Nanobody variants against a DUF4325 domain-containing protein

This site on a DUF4325 domain-containing protein from Bacillales posed a problem of mixed chemistry. Its largely helical surface set hydrophobic side chains among polar and charged groups, so a binder had to cover the former without stranding the latter away from water or hydrogen-bond partners. All structures and binding effects here came from computation rather than measurement.

Target sequence: MKNNFELEIDNTVTKLAGNPLGKKIYQSQVLKEIDYEKEIMIVFPDRIDTIASSFIQGFFEDMVSKIGVNGIVSQVTIKSSIPDIKDLIVKNLI

Starting nanobody, numbered sequentially rather than by an antibody scheme: EVQLLESGGGEVQPGGSLRLSCAASGFTGVFDAMSWYRQAPGKQREWVSTIKINGNTKYAESVKGRFTISRDNAKNTLYLQMSSLRAEDTAVYYCAALRIDRETSKVYNYWGQGTLVTVKP

Modelled complex:
């Protein structure tokens, strides 16, 4: 699917933390291909059961600078095994 | 029901100034964040500035030093003071707000209908 980012994360990792890790994953897997004029899908592997606020802030930093937090709510779909993941992400960006 | 209503748009010459307002109604608390967005003809809506409940402000690079966001929490009113306006600032400006429901932790997103700002070439 266009504008669909299925994040590649080491198979042994179940928990995401750290602002530098969030930035690195965004920069290496999303930045060059993302189209902010279209709907955006971000997919976390189902084995990820925890995403810390530091990771969220690092990963979404550029997105916030382009479309703001209201834009993330409006344009971004996040797929994850974590319940209410989008609310969690948005809460950690405001 | 929450409603956001923008006002203060109009025509202005390059280098001029304009002050936008956004009145919020239908909500008795304080929004966790309020923002301005803009959409030029034929372009996608872009983020302009945000003010958080704690008073912290952020600006898009294209408007830093020219635009100042502020709000009056008692009136639930958001402002954008625009100075040194340029042709590329011509757009419909939208007010937006976010709140977190204290009981459920759900995030709610609200948009205004927009006010037109035209900077003559």
């Amino acid at each position: 699917m266009k504008n669909n980012f299925e994040l590649e994360i080491d198979n042994t990792v179940t928990k995401l933390a750290g602002n530098p890790l969030g930035k690195k994953i965004y920069q290496s897997q999303v930045l060059k291909e993302i189209d902010y004029e279209k709907e955006i899908m971000i997919v976390f592997p189902d084995r990820i059961d925890t995403i810390a606020s530091s990771f969220i802030q690092g990963f979404f930093e550029d997105m916030v600078s382009k479309i703001g937090v209201n834009g993330i709510v409006s344009q971004v779909t996040i797929k994850s095994s974590i319940p209410d993941i989008k609310d969690l992400i948005v809460k950690n960006l405001i | 029901e929450v409603q956001l209503l923008e006002s203060g748009g109009g025509e202005v010459q390059p280098g001029g100034s304009l002050r936008l307002s956004c009145a919020a109604s239908g909500f008795t608390g304080v929004f966790d964040a309020m923002s301005w967005y803009r959409q030029a003809p034929g372009k996608q809506r872009e983020w302009v500035s945000t003010i958080k409940i704690n008073g912290n402000t952020k600006y898009a690079e294209s408007v830093k030093g020219r635009f100042t966001i502020s709000r009056d929490n008692a009136k639930n009113t958001l402002y954008l003071q625009m100075s040194s306006l340029r042709a590329e600032d011509t757009a419909v400006y939208y007010c937006a707000a976010l709140r977190i429901d204290r009981e459920t932790s759900k995030v709610y997103n609200y948009w205004g209908q927009g006010t037109l700002v035209t900077v003559k070439p």

At the start, the nanobody's framework residues Tyr37, Trp47 and Trp111 met the target between Ser65 and Ser74, while CDR3 reached from target Asn70 across to Val90 and Ile94. Each round was compared with the working design, the best variant up to that point.

In round 1, the binder was changed by I100M, with no net effect on predicted binding. In CDR3, Ile100 had rested against target Ile94, whereas the longer methionine lay against target Lys91. One packing partner seemed to substitute for another, and Ile100 stayed.

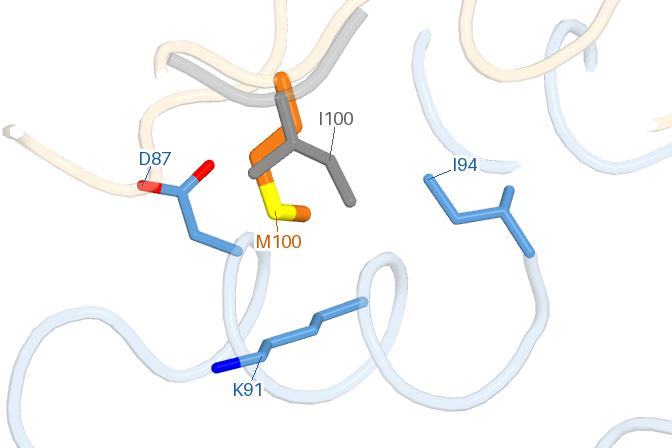
I100M, with the old side chain in gray, the new one in orange and target Asp87, Lys91 and Ile94 in blue. The close-ups each come from a single predicted structure, whose polar contacts are dashed; only those that persist from model to model count as bonds in the text.

With L98N+V107I in place in round 2, the nanobody was predicted to bind far worse. In CDR3, Leu98 had covered target Val69 and Asn70, and Val107 had touched target Asp87 and Val90. The variant could not be placed reliably and was dropped. A polar amide may have been a poor replacement for leucine beside Val69, but neither mutation was tested alone.

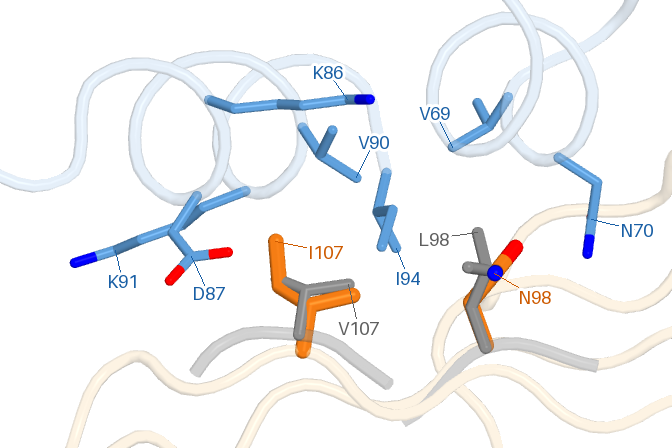
L98N+V107I with target Val69, Asn70, Asp87 and Val90.

Predicted affinity following V107K in round 3 turned out far lower. No dependable binding geometry emerged, so the lysine's contacts were unknown. A long, charged side chain presumably could not reproduce valine's compact fit against target Val90, even with target Asp87 nearby to offer an opposite charge. Val107 was retained.

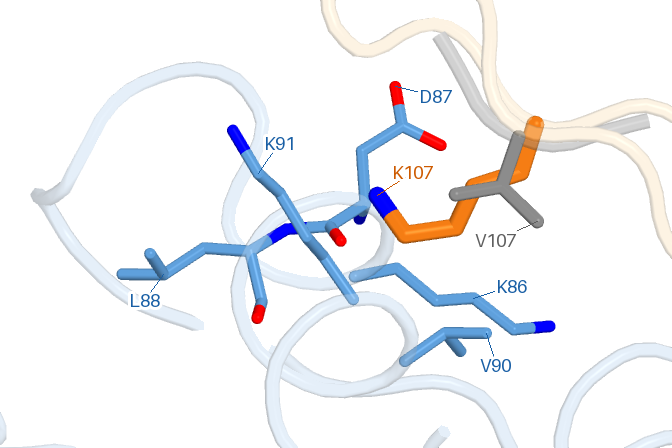
V107K laid onto the earlier design's pose, near target Lys86, Asp87, Val90 and Lys91.

In round 4, L98M+I100M was computed to be unfavorable for binding. Met98 kept leucine's partners and also reached target Val90 and Ile94, while Met100 again traded target Ile94 for Lys91. However, binder Asn109 and Trp111 lost their hydrogen bonds to target Ser74. Since I100M alone had been neutral, L98M or its pairing with Met100 was the likely cause. Neither was kept.

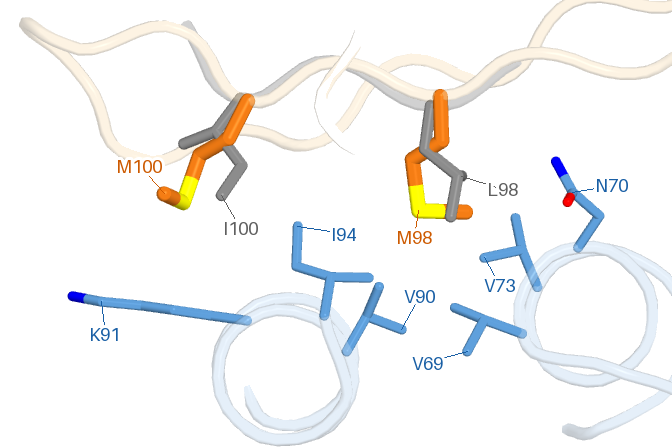
L98M+I100M with target Val69, Asn70, Val90, Lys91 and Ile94.

Round 5 changed the binder by N109M, and predicted binding was impaired. In CDR3, Asn109 had hydrogen-bonded to target Asn70 and Ser74. Methionine lay against both and against target Val73, but had no amide to make those bonds. The bonds from binder Ala97 to Asn70 and binder Trp111 to Ser74 also disappeared. A new one from binder Lys52 to the target Leu93 backbone apparently did not compensate, and the mutation was set aside.

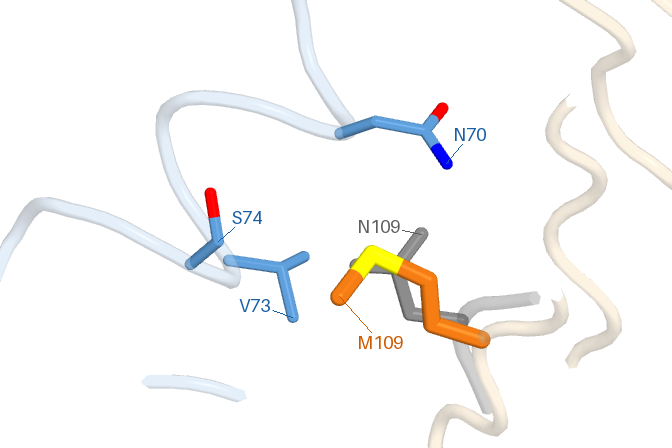
N109M beside target Asn70, Val73 and Ser74.

Carrying A96I+S105T in round 6, the nanobody was expected to bind far worse. Ala96, at the base of CDR3, had sat against target Asn70, while Ser105 had only grazed target Asp87 and Lys91. The modelled complex was too uncertain to read, and the pair was dropped. Crowding by the branched isoleucine seemed plausible, though a contribution from Thr105 could not be excluded.

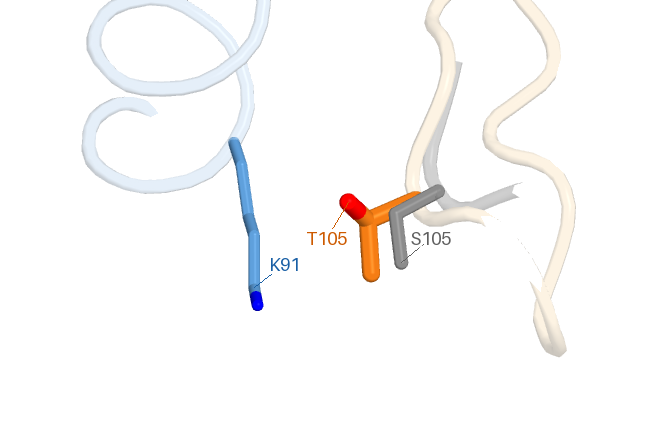
S105T beside target Lys91.

Computed affinity after A96Q+L98F in round 7 came out far lower. Both mutations enlarged side chains that had touched target Asn70, and the variant found no reliable position on the target. The added bulk may have prevented a close approach, but its effect could not be assigned to either site. Ala96 and Leu98 remained.

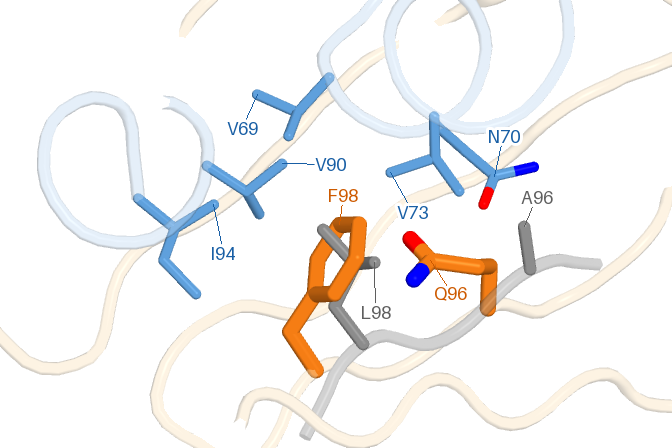
A96Q+L98F with target Val69, Asn70, Val73, Val90 and Ile94.

In round 8, A96S+N109Q had essentially no effect on predicted binding. Ser96 added a hydrogen bond to target Asn70, and Gln109 bonded to that residue's backbone but not to target Ser74. Binder Tyr37 and Ala97 lost their bonds to Asn70, while binder Asp32, Trp47 and Lys52 gained contacts elsewhere. The gains and losses seemed to balance, and the working design stood.

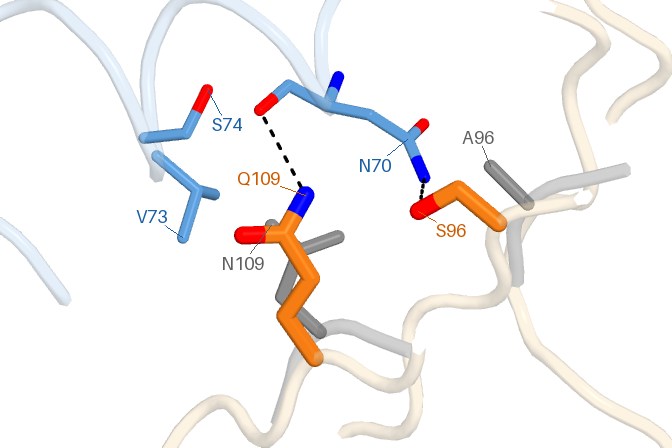
A96S+N109Q with target Asn70, Val73 and Ser74.

The binder was changed by A96Y in round 9, and a large impairment in predicted binding followed. An aromatic ring replaced the methyl group that had met target Asn70, and no trustworthy complex was obtained. The mutation was rejected. Together with the isoleucine, glutamine and serine variants, it suggested that position 96 had room only for a small side chain.

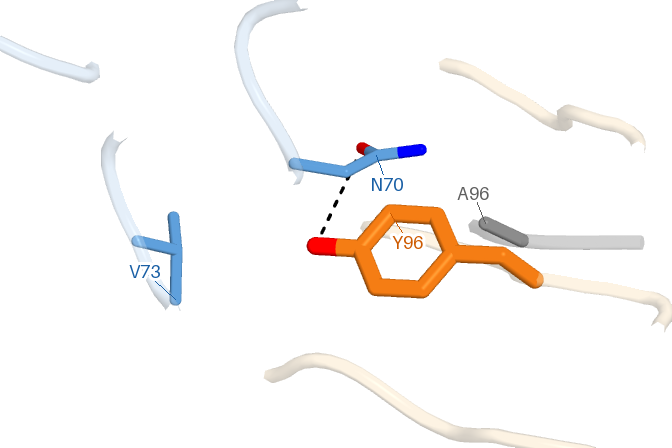
A96Y beside target Asn70 and Val73.

With N109Q alone in round 10, the nanobody was predicted to bind better. Glutamine, one methylene longer than asparagine, kept the hydrogen bonds to target Asn70 and Ser74 and the contact with target Val73. Binder Leu98 now reached target Ile94, although binder Trp111 lost its bond to Ser74. The longer amide may have allowed a better seating while preserving the polar bonding that methionine lacked. The result also implied that A96S had offset this benefit in round 8. N109Q entered the working design.

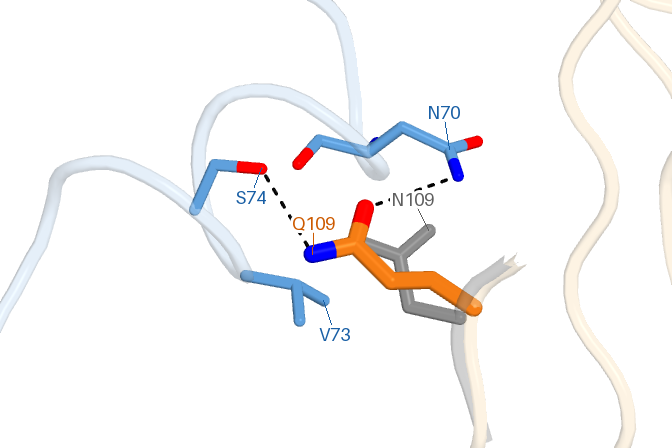
N109Q beside target Asn70, Val73 and Ser74.

Predicted affinity following D32N+K58R in round 11 turned out higher. In CDR1, Asn32 lay against target Ile94 as aspartate had, but without the charge. In CDR2, Arg58 reached target Val64, where lysine had made no lasting contact. Binder Ala33 also met Ile94, and binder Leu98 met target Val73. Either the neutral neighbour for Ile94 or arginine's broader surface could have helped, and both mutations were carried forward.

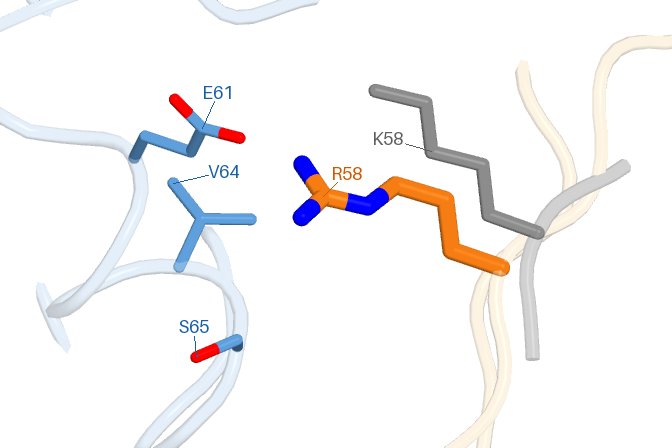
K58R with target Glu61, Val64 and Ser65.

In round 12, A33S was modelled as unfavorable for binding. Alanine in CDR1 had rested on target Ile94, but serine only brushed it, and binder Leu98 lost contact with target Val73. A hydroxyl probably paid a price for leaving water in this nonpolar spot, so Ala33 stayed.

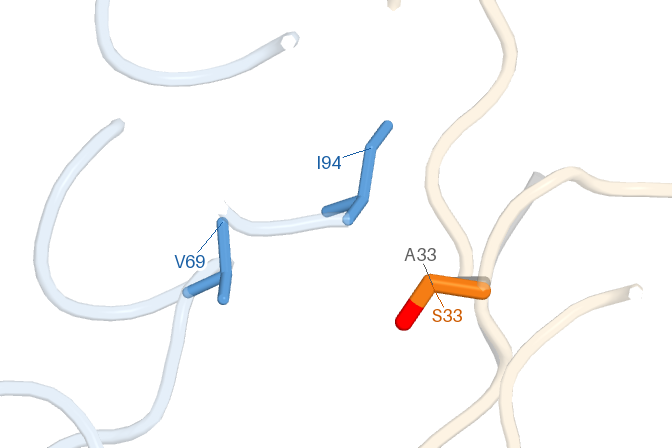
A33S beside target Val69 and Ile94.

Round 13 changed the binder by K52Y, and predicted binding was enhanced. In CDR2, Lys52 had hydrogen-bonded to the target Leu93 backbone and touched target Ile94. Tyrosine gave up that bond and lay against both Val69 and Ile94 of the target. An aromatic ring likely suited this hydrophobic patch better than a charged chain, even though binder Ala33 and Leu98 lost contact with Ile94 and binder Arg58 left target Val64. K52Y was kept.

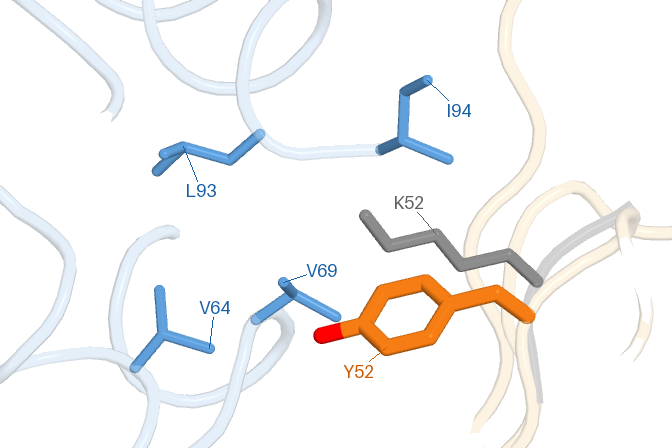
K52Y with target Val64, Val69, Leu93 and Ile94.

With A33L+Q109N in place in round 14, the nanobody was expected to bind about the same. Leu33 settled against target Val69, which alanine had scarcely reached. Asn109 bonded to target Asn70 and Ser74, whereas Gln109 by then bonded only to Asn70. Binder Ser35 gained a bond to Asn70, but binder Tyr37 and Ala97 lost theirs, and binder Leu98 shifted from target Val69 to Val90. This looked like an even exchange, and the pair was not adopted.

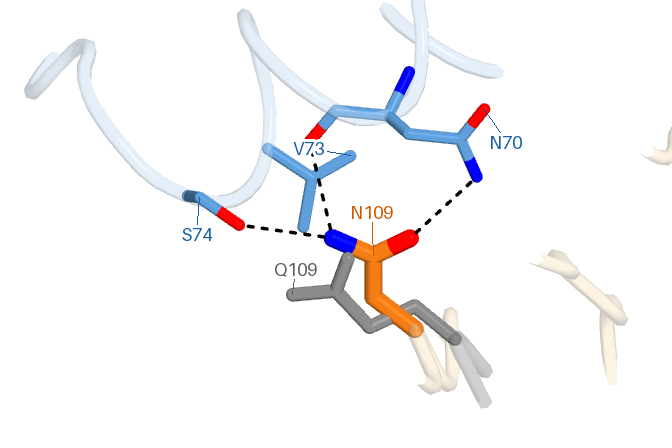
Q109N beside target Asn70, Val73 and Ser74.

Computed affinity after N54S+R102Y in round 15 came out higher. Neither position 54 in CDR2 nor position 102 in CDR3 touched the target consistently, before or after, so direct contacts did not explain the result. Elsewhere, binder Lys106 formed a salt bridge with target Asp87, and binder Ala33 and Leu98 returned to target Ile94. An indirect effect on loop shape was possible. Both mutations joined the working design.

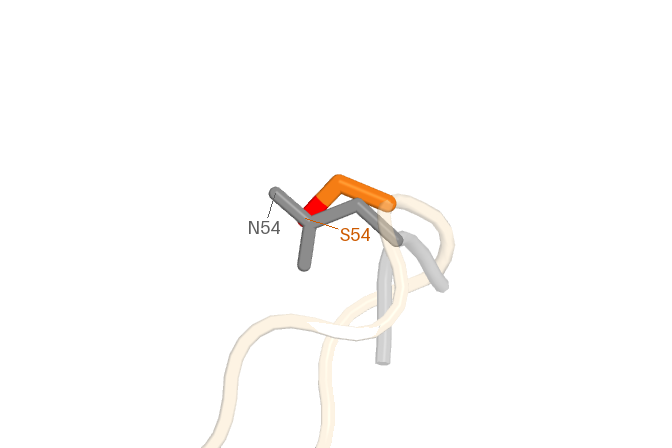
N54S on the binder, with no target residue close enough to be drawn.

In round 16, A33L+R58K was predicted to be unfavorable for binding. Leu33 met target Val69 in place of alanine's contact with target Ile94, and binder Leu98 also lost Ile94. Position 58 only skimmed the target with either side chain. Reduced coverage of Ile94 may have mattered, but A33L had been part of a neutral pair earlier and was never isolated. Neither mutation was kept.

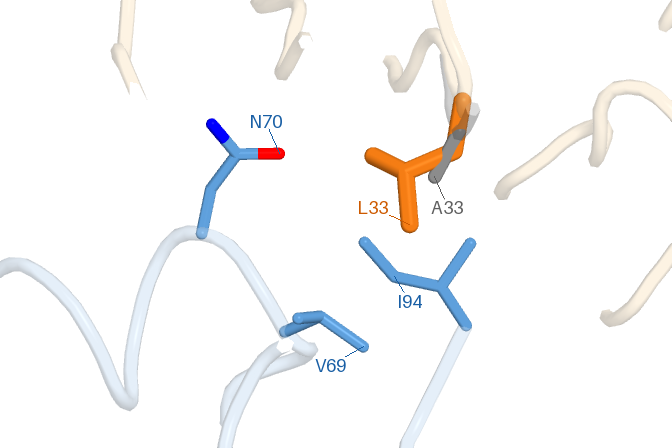
A33L with target Val69, Asn70 and Ile94.

The binder was changed by S105G+Q109N in round 17, and predicted binding suffered. Ser105 had by then formed a hydrogen bond to target Lys91, which was lost with glycine. Asn109 added a bond to the target Asn70 backbone as binder Tyr37 lost its own, and binder Ala33 and Leu98 gave up some packing. A new salt bridge between binder Arg58 and target Glu61 apparently did not make up the difference. The missing hydroxyl, a looser loop or the shorter amide could each have contributed, and the pair was discarded.

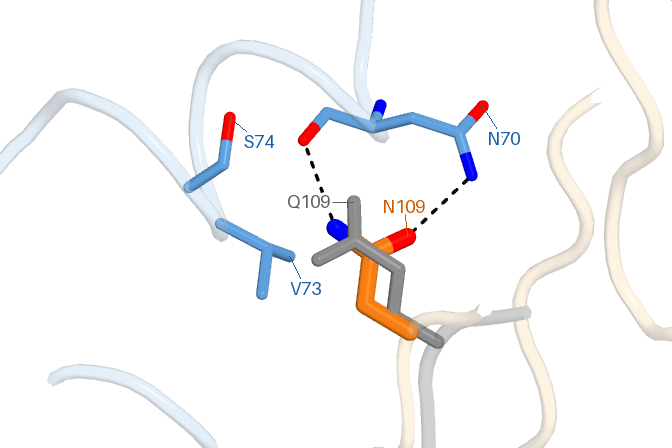
Q109N with target Asn70, Val73 and Ser74.

The best design overall was that of round 15, which carried D32N+K52Y+N54S+K58R+R102Y+N109Q. It was predicted to bind far better than the start, with a confidently modelled interface.

Final sequence: EVQLLESGGGEVQPGGSLRLSCAASGFTGVFNAMSWYRQAPGKQREWVSTIYISGNTRYAESVKGRFTISRDNAKNTLYLQMSSLRAEDTAVYYCAALRIDYETSKVYQYWGQGTLVTVKP

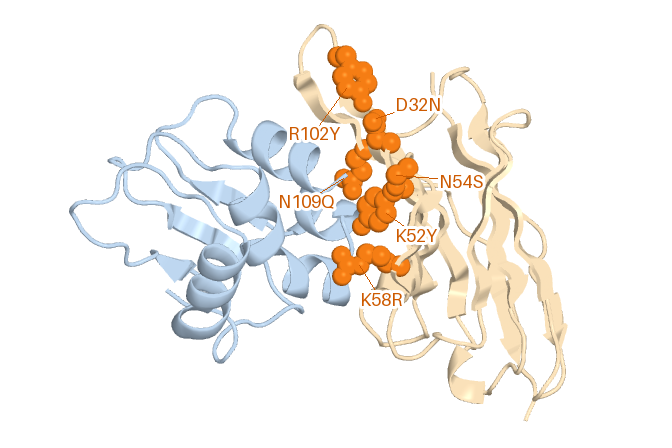
The whole final complex, with the target in pale blue, the binder in pale orange and the side chains that differ from the start as orange spheres.

The predictions favored a binder that fitted closely around target Asn70. Binder Tyr37 bonded to the target backbone there, the Ala97 backbone and Gln109 supplied further hydrogen bonds, and Trp47 and Trp111 packed along the same stretch, although the framework positions were never varied. Position 96 needed a small side chain, preferably alanine. Position 109 favored an amide, with glutamine ahead of asparagine when compared alone.

Over the hydrophobic patch of target Val69, Val73, Val90 and Ile94, the predictions favored uncharged packing groups: alanine at binder position 33, tyrosine at 52, leucine at 98 and valine at 107, with isoleucine or methionine at 100. At the charged edge, binder Ser105 bonded to target Lys91, and binder Lys106 paired with target Asp84 and Asp87. D32N+K58R and N54S+R102Y were supported only as pairs. The changes to avoid were bulk at 96, lysine at 107, a hydroxyl at 33 and loss of the amide at 109, and every variant that replaced Leu98 was also predicted to bind worse.